Interface edits in a nanobody directed at a bacterial plasmid stabilization protein

The target was a bacterial plasmid stabilization protein. Its binding site comprised two strands, an adjoining loop and nearby helices, mixing hydrophobic and charged side chains.

Target sequence: MGAYEVGFGSAAVEKNFAKELSRLDRCALLRIKEAIASLGDEPRPKGKKMKALRPPIRVFAFLAQYRIRVGDYRILYDVDDEHRRVVLLALRRRSEKTYR

Starting nanobody sequence: QLQLVESGGGLVQAGGSLRLSCTASGRLGDMGWFRQGPGKEREFVASIRGFDGSTYYADSVKGRFTISRDNAKNTLYLQMNSLKSEDTAVYYCAKNQFPGTSGEMDPDSEDLVWGKGTRVTVSS

Structure prediction before any mutation:
Amino acid sequence: MGAYEVGFGSAAVEKNFAKELSRLDRCALLRIKEAIASLGDEPRPKGKKMKALRPPIRVFAFLAQYRIRVGDYRILYDVDDEHRRVVLLALRRRSEKTYR
Amino acid sequence: QLQLVESGGGLVQAGGSLRLSCTASGRLGDMGWFRQGPGKEREFVASIRGFDGSTYYADSVKGRFTISRDNAKNTLYLQMNSLKSEDTAVYYCAKNQFPGTSGEMDPDSEDLVWGKGTRVTVSS
Repeated sequence: MGAYEVGFGSAAVEKNFAKELSRLDRCALLRIKEAIASLGDEPRPKGKKMKALRPPIRVFAFLAQYRIRVGDYRILYDVDDEHRRVVLLALRRRSEKTYR
Repeated sequence: QLQLVESGGGLVQAGGSLRLSCTASGRLGDMGWFRQGPGKEREFVASIRGFDGSTYYADSVKGRFTISRDNAKNTLYLQMNSLKSEDTAVYYCAKNQFPGTSGEMDPDSEDLVWGKGTRVTVSS
């Protein structure tokens, strides 16, 4: 069982993801980058920060089947086991209400 | 800690060929080759995207150099054919620790991890 390659589902996804990254302070940015790198080693991490989405969330032409929490943010992604890929789809901020 | 070790450099006659290797201590991912000639700034040579294996080349090497990888061996390669004197440089491999790099890699990016380099000298 080898490691997974991490990438974006499309150019449109990558552009929107980069826009969200540009809004992060340096501490949050480093934590997000570390979390993304870690998905390549374990695409379905154990623990309460990971959730399988039911129903999946649509992002452009893709369906995000998973999310992981990183501080105030969620990374929405899919896993393509056939090609051993983690498909990054969205970076979204939790609202203040969702902390409750 | 990720380590990158280049090998395969040496002296070669113009028109000749040389194959460089870069062995990583971990997963390759998004990788590239750079070079620095005497008195010049480090410049991009070639890249390969981890996600889909797509490749990109600087115009100066396109058609002569081929980047490739063996993920099972965590090894990146640069096949250099039809070598010219202007190809004389120290060649570096680099890993981009953030995914989604397409096209030319920026040598000033904070996301790059660098190897120590291997010297290539092309004699006329």

Residues are numbered sequentially along each chain, not by an antibody scheme. At the start, binder F51 lay against target strand residues E5, V6, G7, R85 and V87, with a backbone hydrogen bond to R85. Binder F98 contacted target F8, L21, K33 and I36, while binder P99 met target V6 and I36. Binder R27, E110 and D111 formed salt bridges with target E5, R26 and K33, respectively.

Each candidate was made from, and compared with, the best design so far, called the parent. All structures and binding effects came from calculation rather than experiment.

1. G29->Y, D30->N and T101->Y together gave much higher predicted affinity and were carried forward. Binder T101 had lacked steady target contact, whereas Y101 lay along target F8, G9, S10, A11 and E14, with a backbone hydrogen bond to E14. Binder Y29 only grazed the target, and N30 made no lasting contact. Binder R69 replaced R27 as the salt-bridge partner of target E5, and binder R49 hydrogen-bonded to the target F8 backbone. A broad ring covering the loop plausibly helped, although this candidate did not separate the edits.

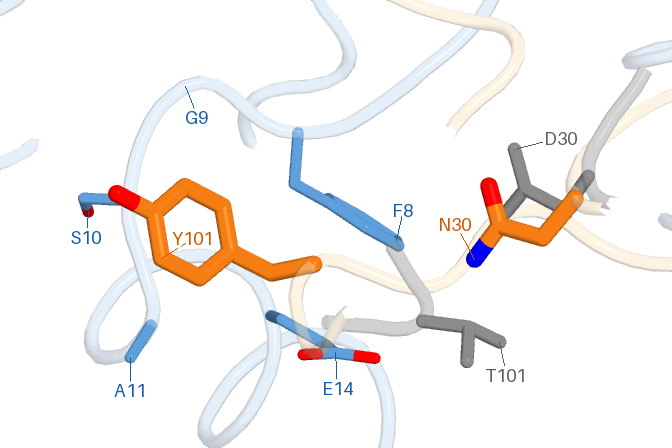
T101->Y and D30->N near target F8 to A11 and E14, with the old binder laid onto the new pose (old side chains gray, new ones orange, target residues blue). Only one of the repeated predictions is pictured each time, with dashes for its possible hydrogen bonds; the discussion ignores those that don't recur across predictions.

2. R27->F, Y29->Q and F98->M were strongly disfavored by the calculation. Binder M98 kept target L21 and K33 but lost the ring's contacts with F8 and I36. Binder F27 met target Y4 and E5, giving up arginine's salt bridge to target D41, while binder Q29 hydrogen-bonded to the target V6 backbone. The pose also shifted, so reduced hydrophobic packing was only one possible cause.

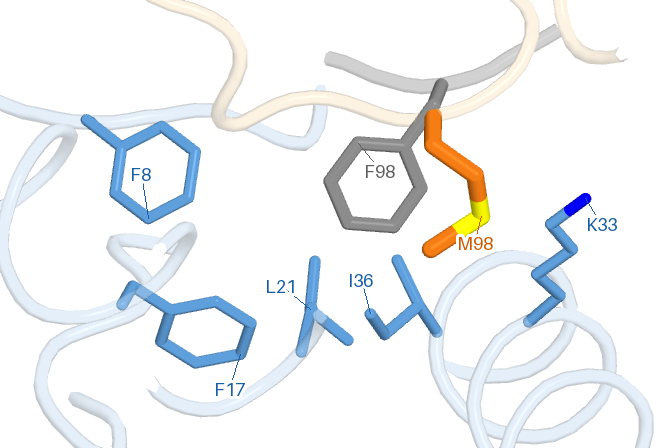
F98->M among target F8, F17, L21, K33 and I36.

3. G100->H was expected to help greatly, and this candidate became the parent. Histidine, like glycine, only brushed target E14. Binder R27 gained a hydrogen bond to the target A37 backbone, while binder D111 lost its salt bridge with target K33. These contacts did not explain so large a gain.

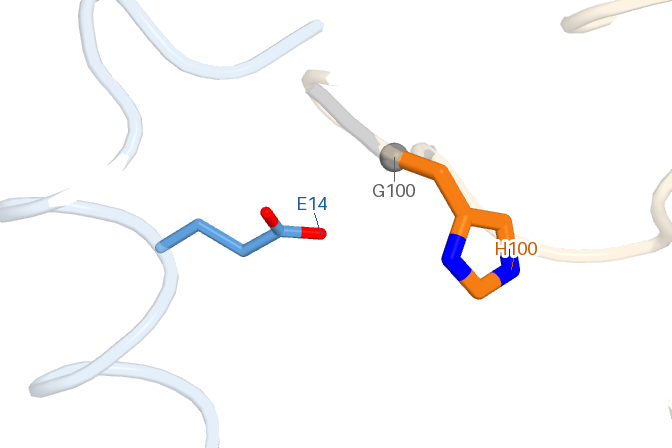
G100->H beside target E14.

4. S102->L left predicted affinity about the same and was not kept. Serine had made no steady contact, and leucine scarcely reached target E14. Nearby gains and losses may have balanced: binder F98, for example, acquired target F17 but released K33.

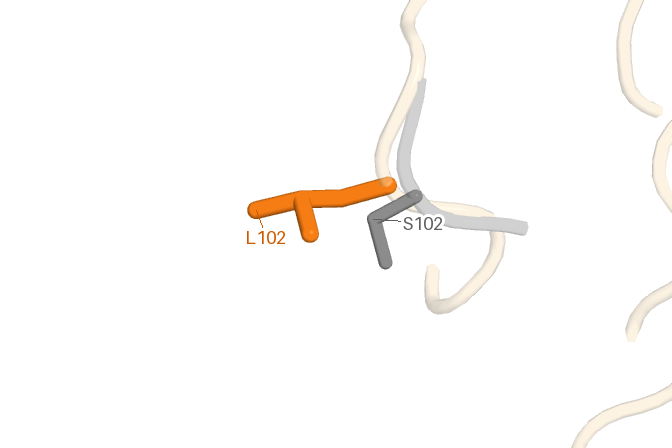
S102->L, with no target residue close enough to be drawn.

5. With D52->R, H100->S and Y101->L, predicted affinity was much lower. The binder could not be placed reliably, leaving its new contacts unknown. In the parent, binder D52 had skimmed target R85, so arginine might have introduced charge repulsion, while leucine removed the ring covering the target loop. Neither effect was isolated.

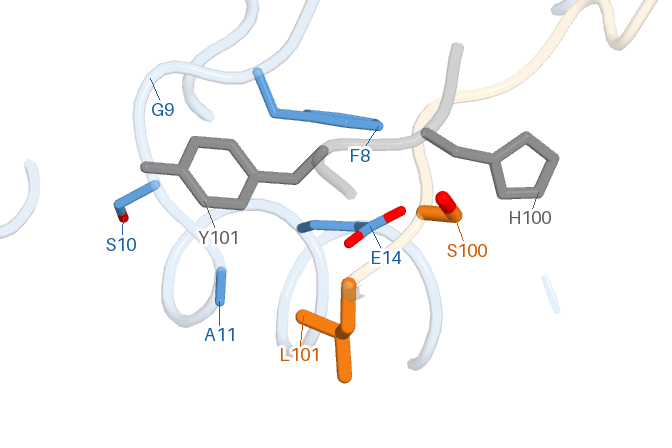
Y101->L and H100->S near target F8 to A11 and E14, with the variant laid onto the parent's pose.

6. F51->V was expected to hurt. Valine preserved the backbone hydrogen bond to target R85 and contact with target E5, but lost packing against V6, G7, R85 and V87. Although hydrophobic, it appeared too small to span both target strands.

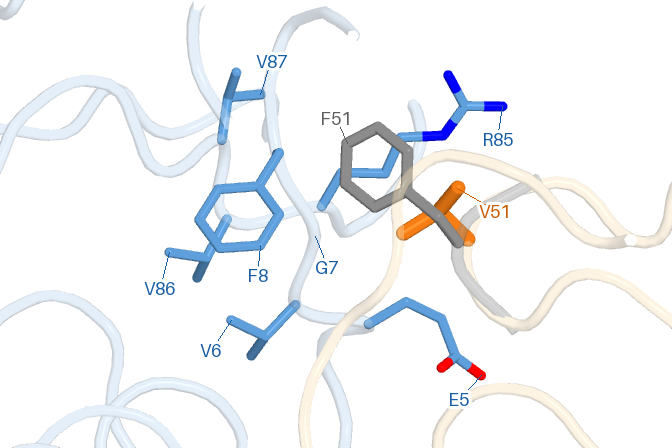
F51->V against target E5 to F8 and R85 to V87.

7. The calculation favored L28->K, which was carried forward. Leucine had lightly touched target E5, and lysine had no steady partner. The neighboring binder R27, however, exchanged its contacts with target G40, D41 and the A37 backbone for a salt bridge with target E34. The benefit may therefore have been indirect.

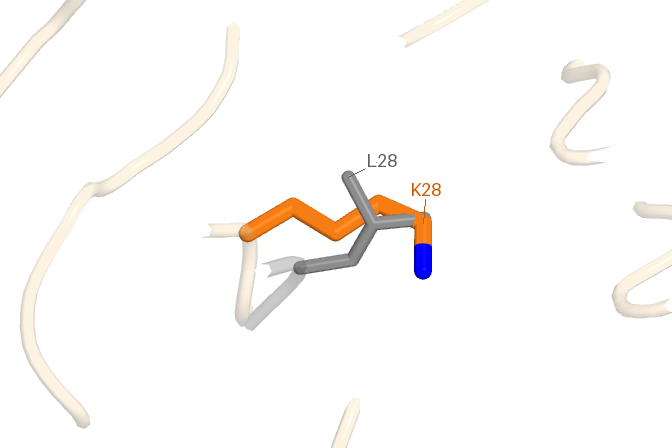
L28->K, with no target residue near enough to appear.

8. G50->Y, F51->H and P99->Y lowered predicted affinity sharply, and no dependable pose emerged. In the parent, binder G50 had sat near target E5, and binder P99 against target G7, F8 and I36. Tyrosines may have crowded these positions, while histidine offered the target strands a more polar ring than phenylalanine.

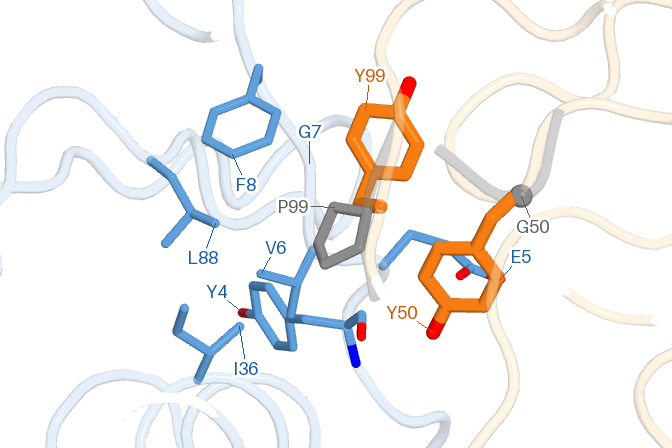
P99->Y and G50->Y near target Y4 to F8, I36 and L88, with the variant laid onto the parent's pose.

9. D52->Y, P99->F and Y101->V were heavily disfavored by the calculation, which left the binder's placement uncertain. The edits enlarged the compact residue facing target G7, F8 and I36 and shrank the one covering the target loop. Either could have spoiled the fit, as could added bulk near target R85.

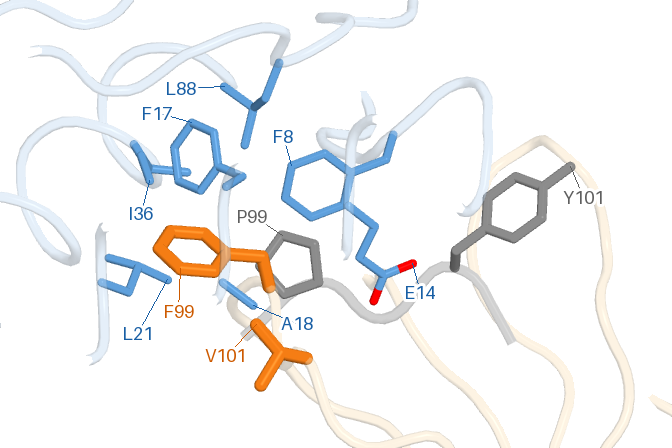
P99->F and Y101->V among target F8, E14, F17, L21 and I36.

10. Y101->L alone gave much lower predicted affinity. Leucine retained target S10 and A11 and the backbone hydrogen bond to E14, but no longer packed against F8, G9 or E14. The salt bridge from binder R69 to target E5 also disappeared. Tyrosine's broad coverage thus seemed important, supporting a role for it in candidate 1.

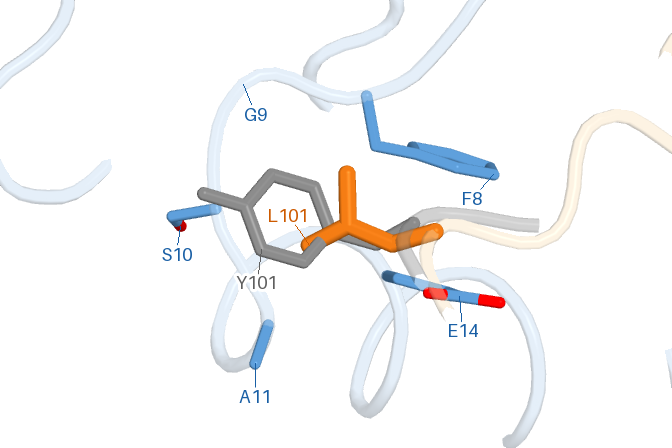
Y101->L beside target F8, G9, S10, A11 and E14.

11. P99->F by itself was expected to hurt severely. Proline had nestled against target G7, F8 and I36, whereas phenylalanine yielded no reliable pose. Excess bulk or loss of proline's backbone constraint could have been responsible, and this edit might have sufficed to explain candidate 9.

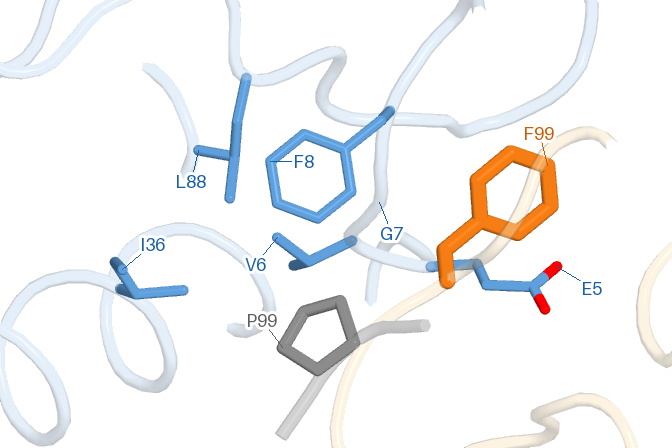
P99->F near target E5 to F8, I36 and L88.

12. Predicted affinity was far lower after F51->N. Phenylalanine's packing against target V6, G7, R85 and V87 gave way to glancing contacts, without the backbone hydrogen bond to R85. Together with the milder loss for valine, this suggested that both size and hydrophobicity mattered here.

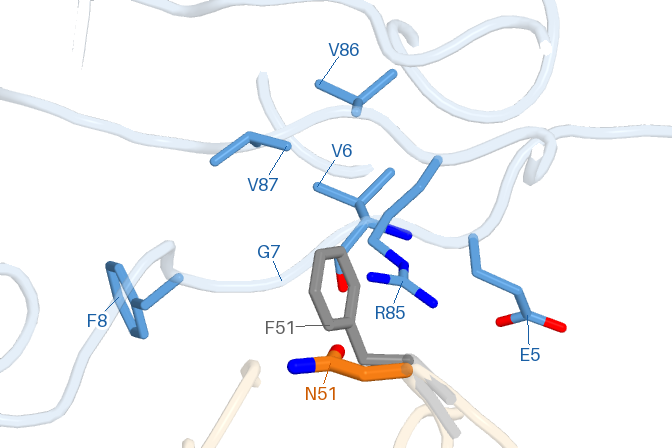
F51->N against target E5 to F8 and R85 to V87.

13. The calculation strongly disfavored Y29->S, D52->W and H100->K. Binder W52 reached target G9, where aspartate had only skimmed R85, while binder S29 and K100 remained marginal contacts. Binder R69 lost its salt bridge with target E5, and binder R27 switched from target E34 to D41. The contacts did not single out a responsible edit.

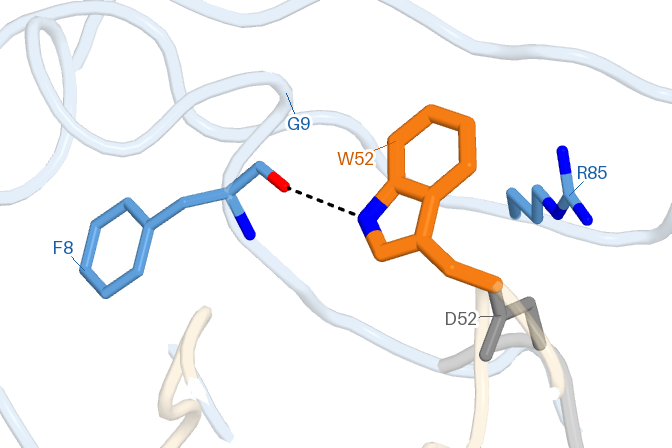
D52->W near target F8, G9 and R85.

14. Y29->L, F98->M and P99->W were expected to hurt greatly. In a shifted pose, binder W99 took over target F8, L21 and I36, formerly contacted by binder F98, while M98 met target L30 and K33. Binder L29 only grazed target A37. Binder F51 lost its backbone hydrogen bond, and Y101 lost target G9 and S10. Accommodating tryptophan may have pulled these anchors out of register.

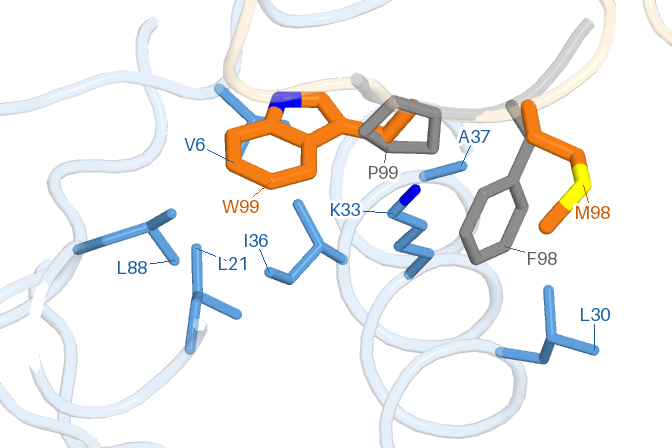
P99->W and F98->M among target L21, L30, K33, I36 and A37, with the old binder laid onto the new pose.

15. Reverting with Y29->G made little difference to predicted affinity, and the parent was retained. Faint contacts with target V6, I36 and A37 became a faint contact with E5. Binder K28 gained contacts with target A3 and E5, perhaps offsetting the lost salt bridge from binder R69. Tyrosine at position 29 appeared dispensable in this background.

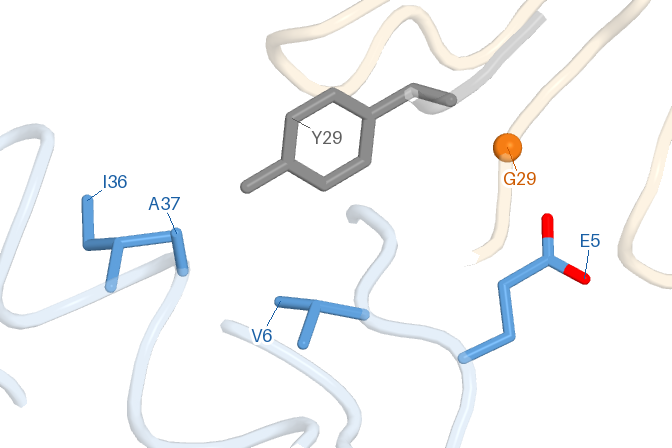
Y29->G near target E5, V6, I36 and A37.

16. G50->R resulted in lower predicted affinity. Glycine had hardly reached target E5, whereas arginine lay against it and formed a salt bridge. However, binder R69 lost its own bridge to that residue, and binder F98 lost target K33 and I36. The new charge pair apparently just replaced an existing one, at a cost in packing.

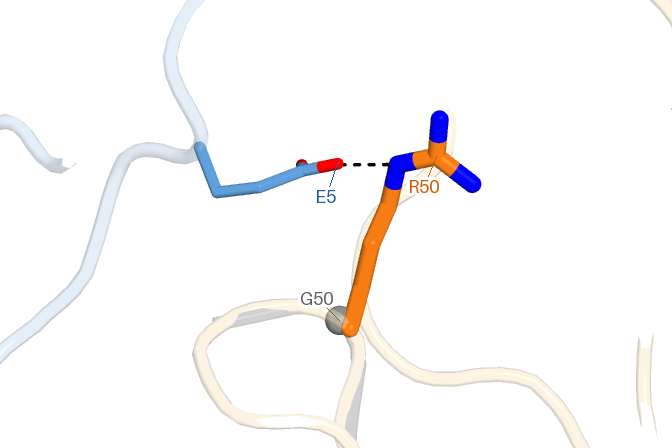
G50->R beside target E5.

The best design overall was candidate 7, carrying L28->K, G29->Y, D30->N, G100->H and T101->Y. Its predicted affinity was much higher than that of the starting nanobody, and its interface was modelled with confidence.

Final sequence: QLQLVESGGGLVQAGGSLRLSCTASGRKYNMGWFRQGPGKEREFVASIRGFDGSTYYADSVKGRFTISRDNAKNTLYLQMNSLKSEDTAVYYCAKNQFPHYSGEMDPDSEDLVWGKGTRVTVSS

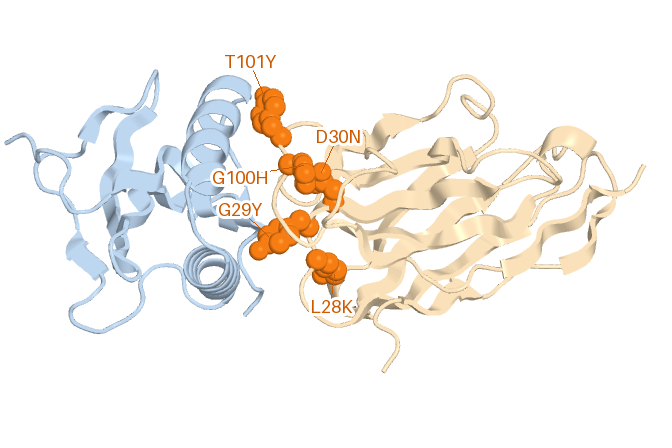
The whole final complex, with the target pale blue, the binder pale orange and side chains that differ from the start as orange spheres.

The predictions favored an interface carried by three aromatic residues and a proline. Binder position 51 did best with a large hydrophobic ring across target V6, G7, R85 and V87, and position 101 with tyrosine along target F8 to A11 and E14. Compact P99 suited target G7, F8 and I36. Binder F98 covered target F8, L21, K33 and I36, although it was only ever replaced alongside other edits. Salt bridges from binder R27 and R69 to target E34 and E5 completed the interface, and binder H100 and K28 were favored despite little direct contact. The predictions argued against smaller or polar residues at binder position 51, aliphatic residues at 101, bulky rings at 99 and large side chains at 50, where a new contact came at the expense of established ones.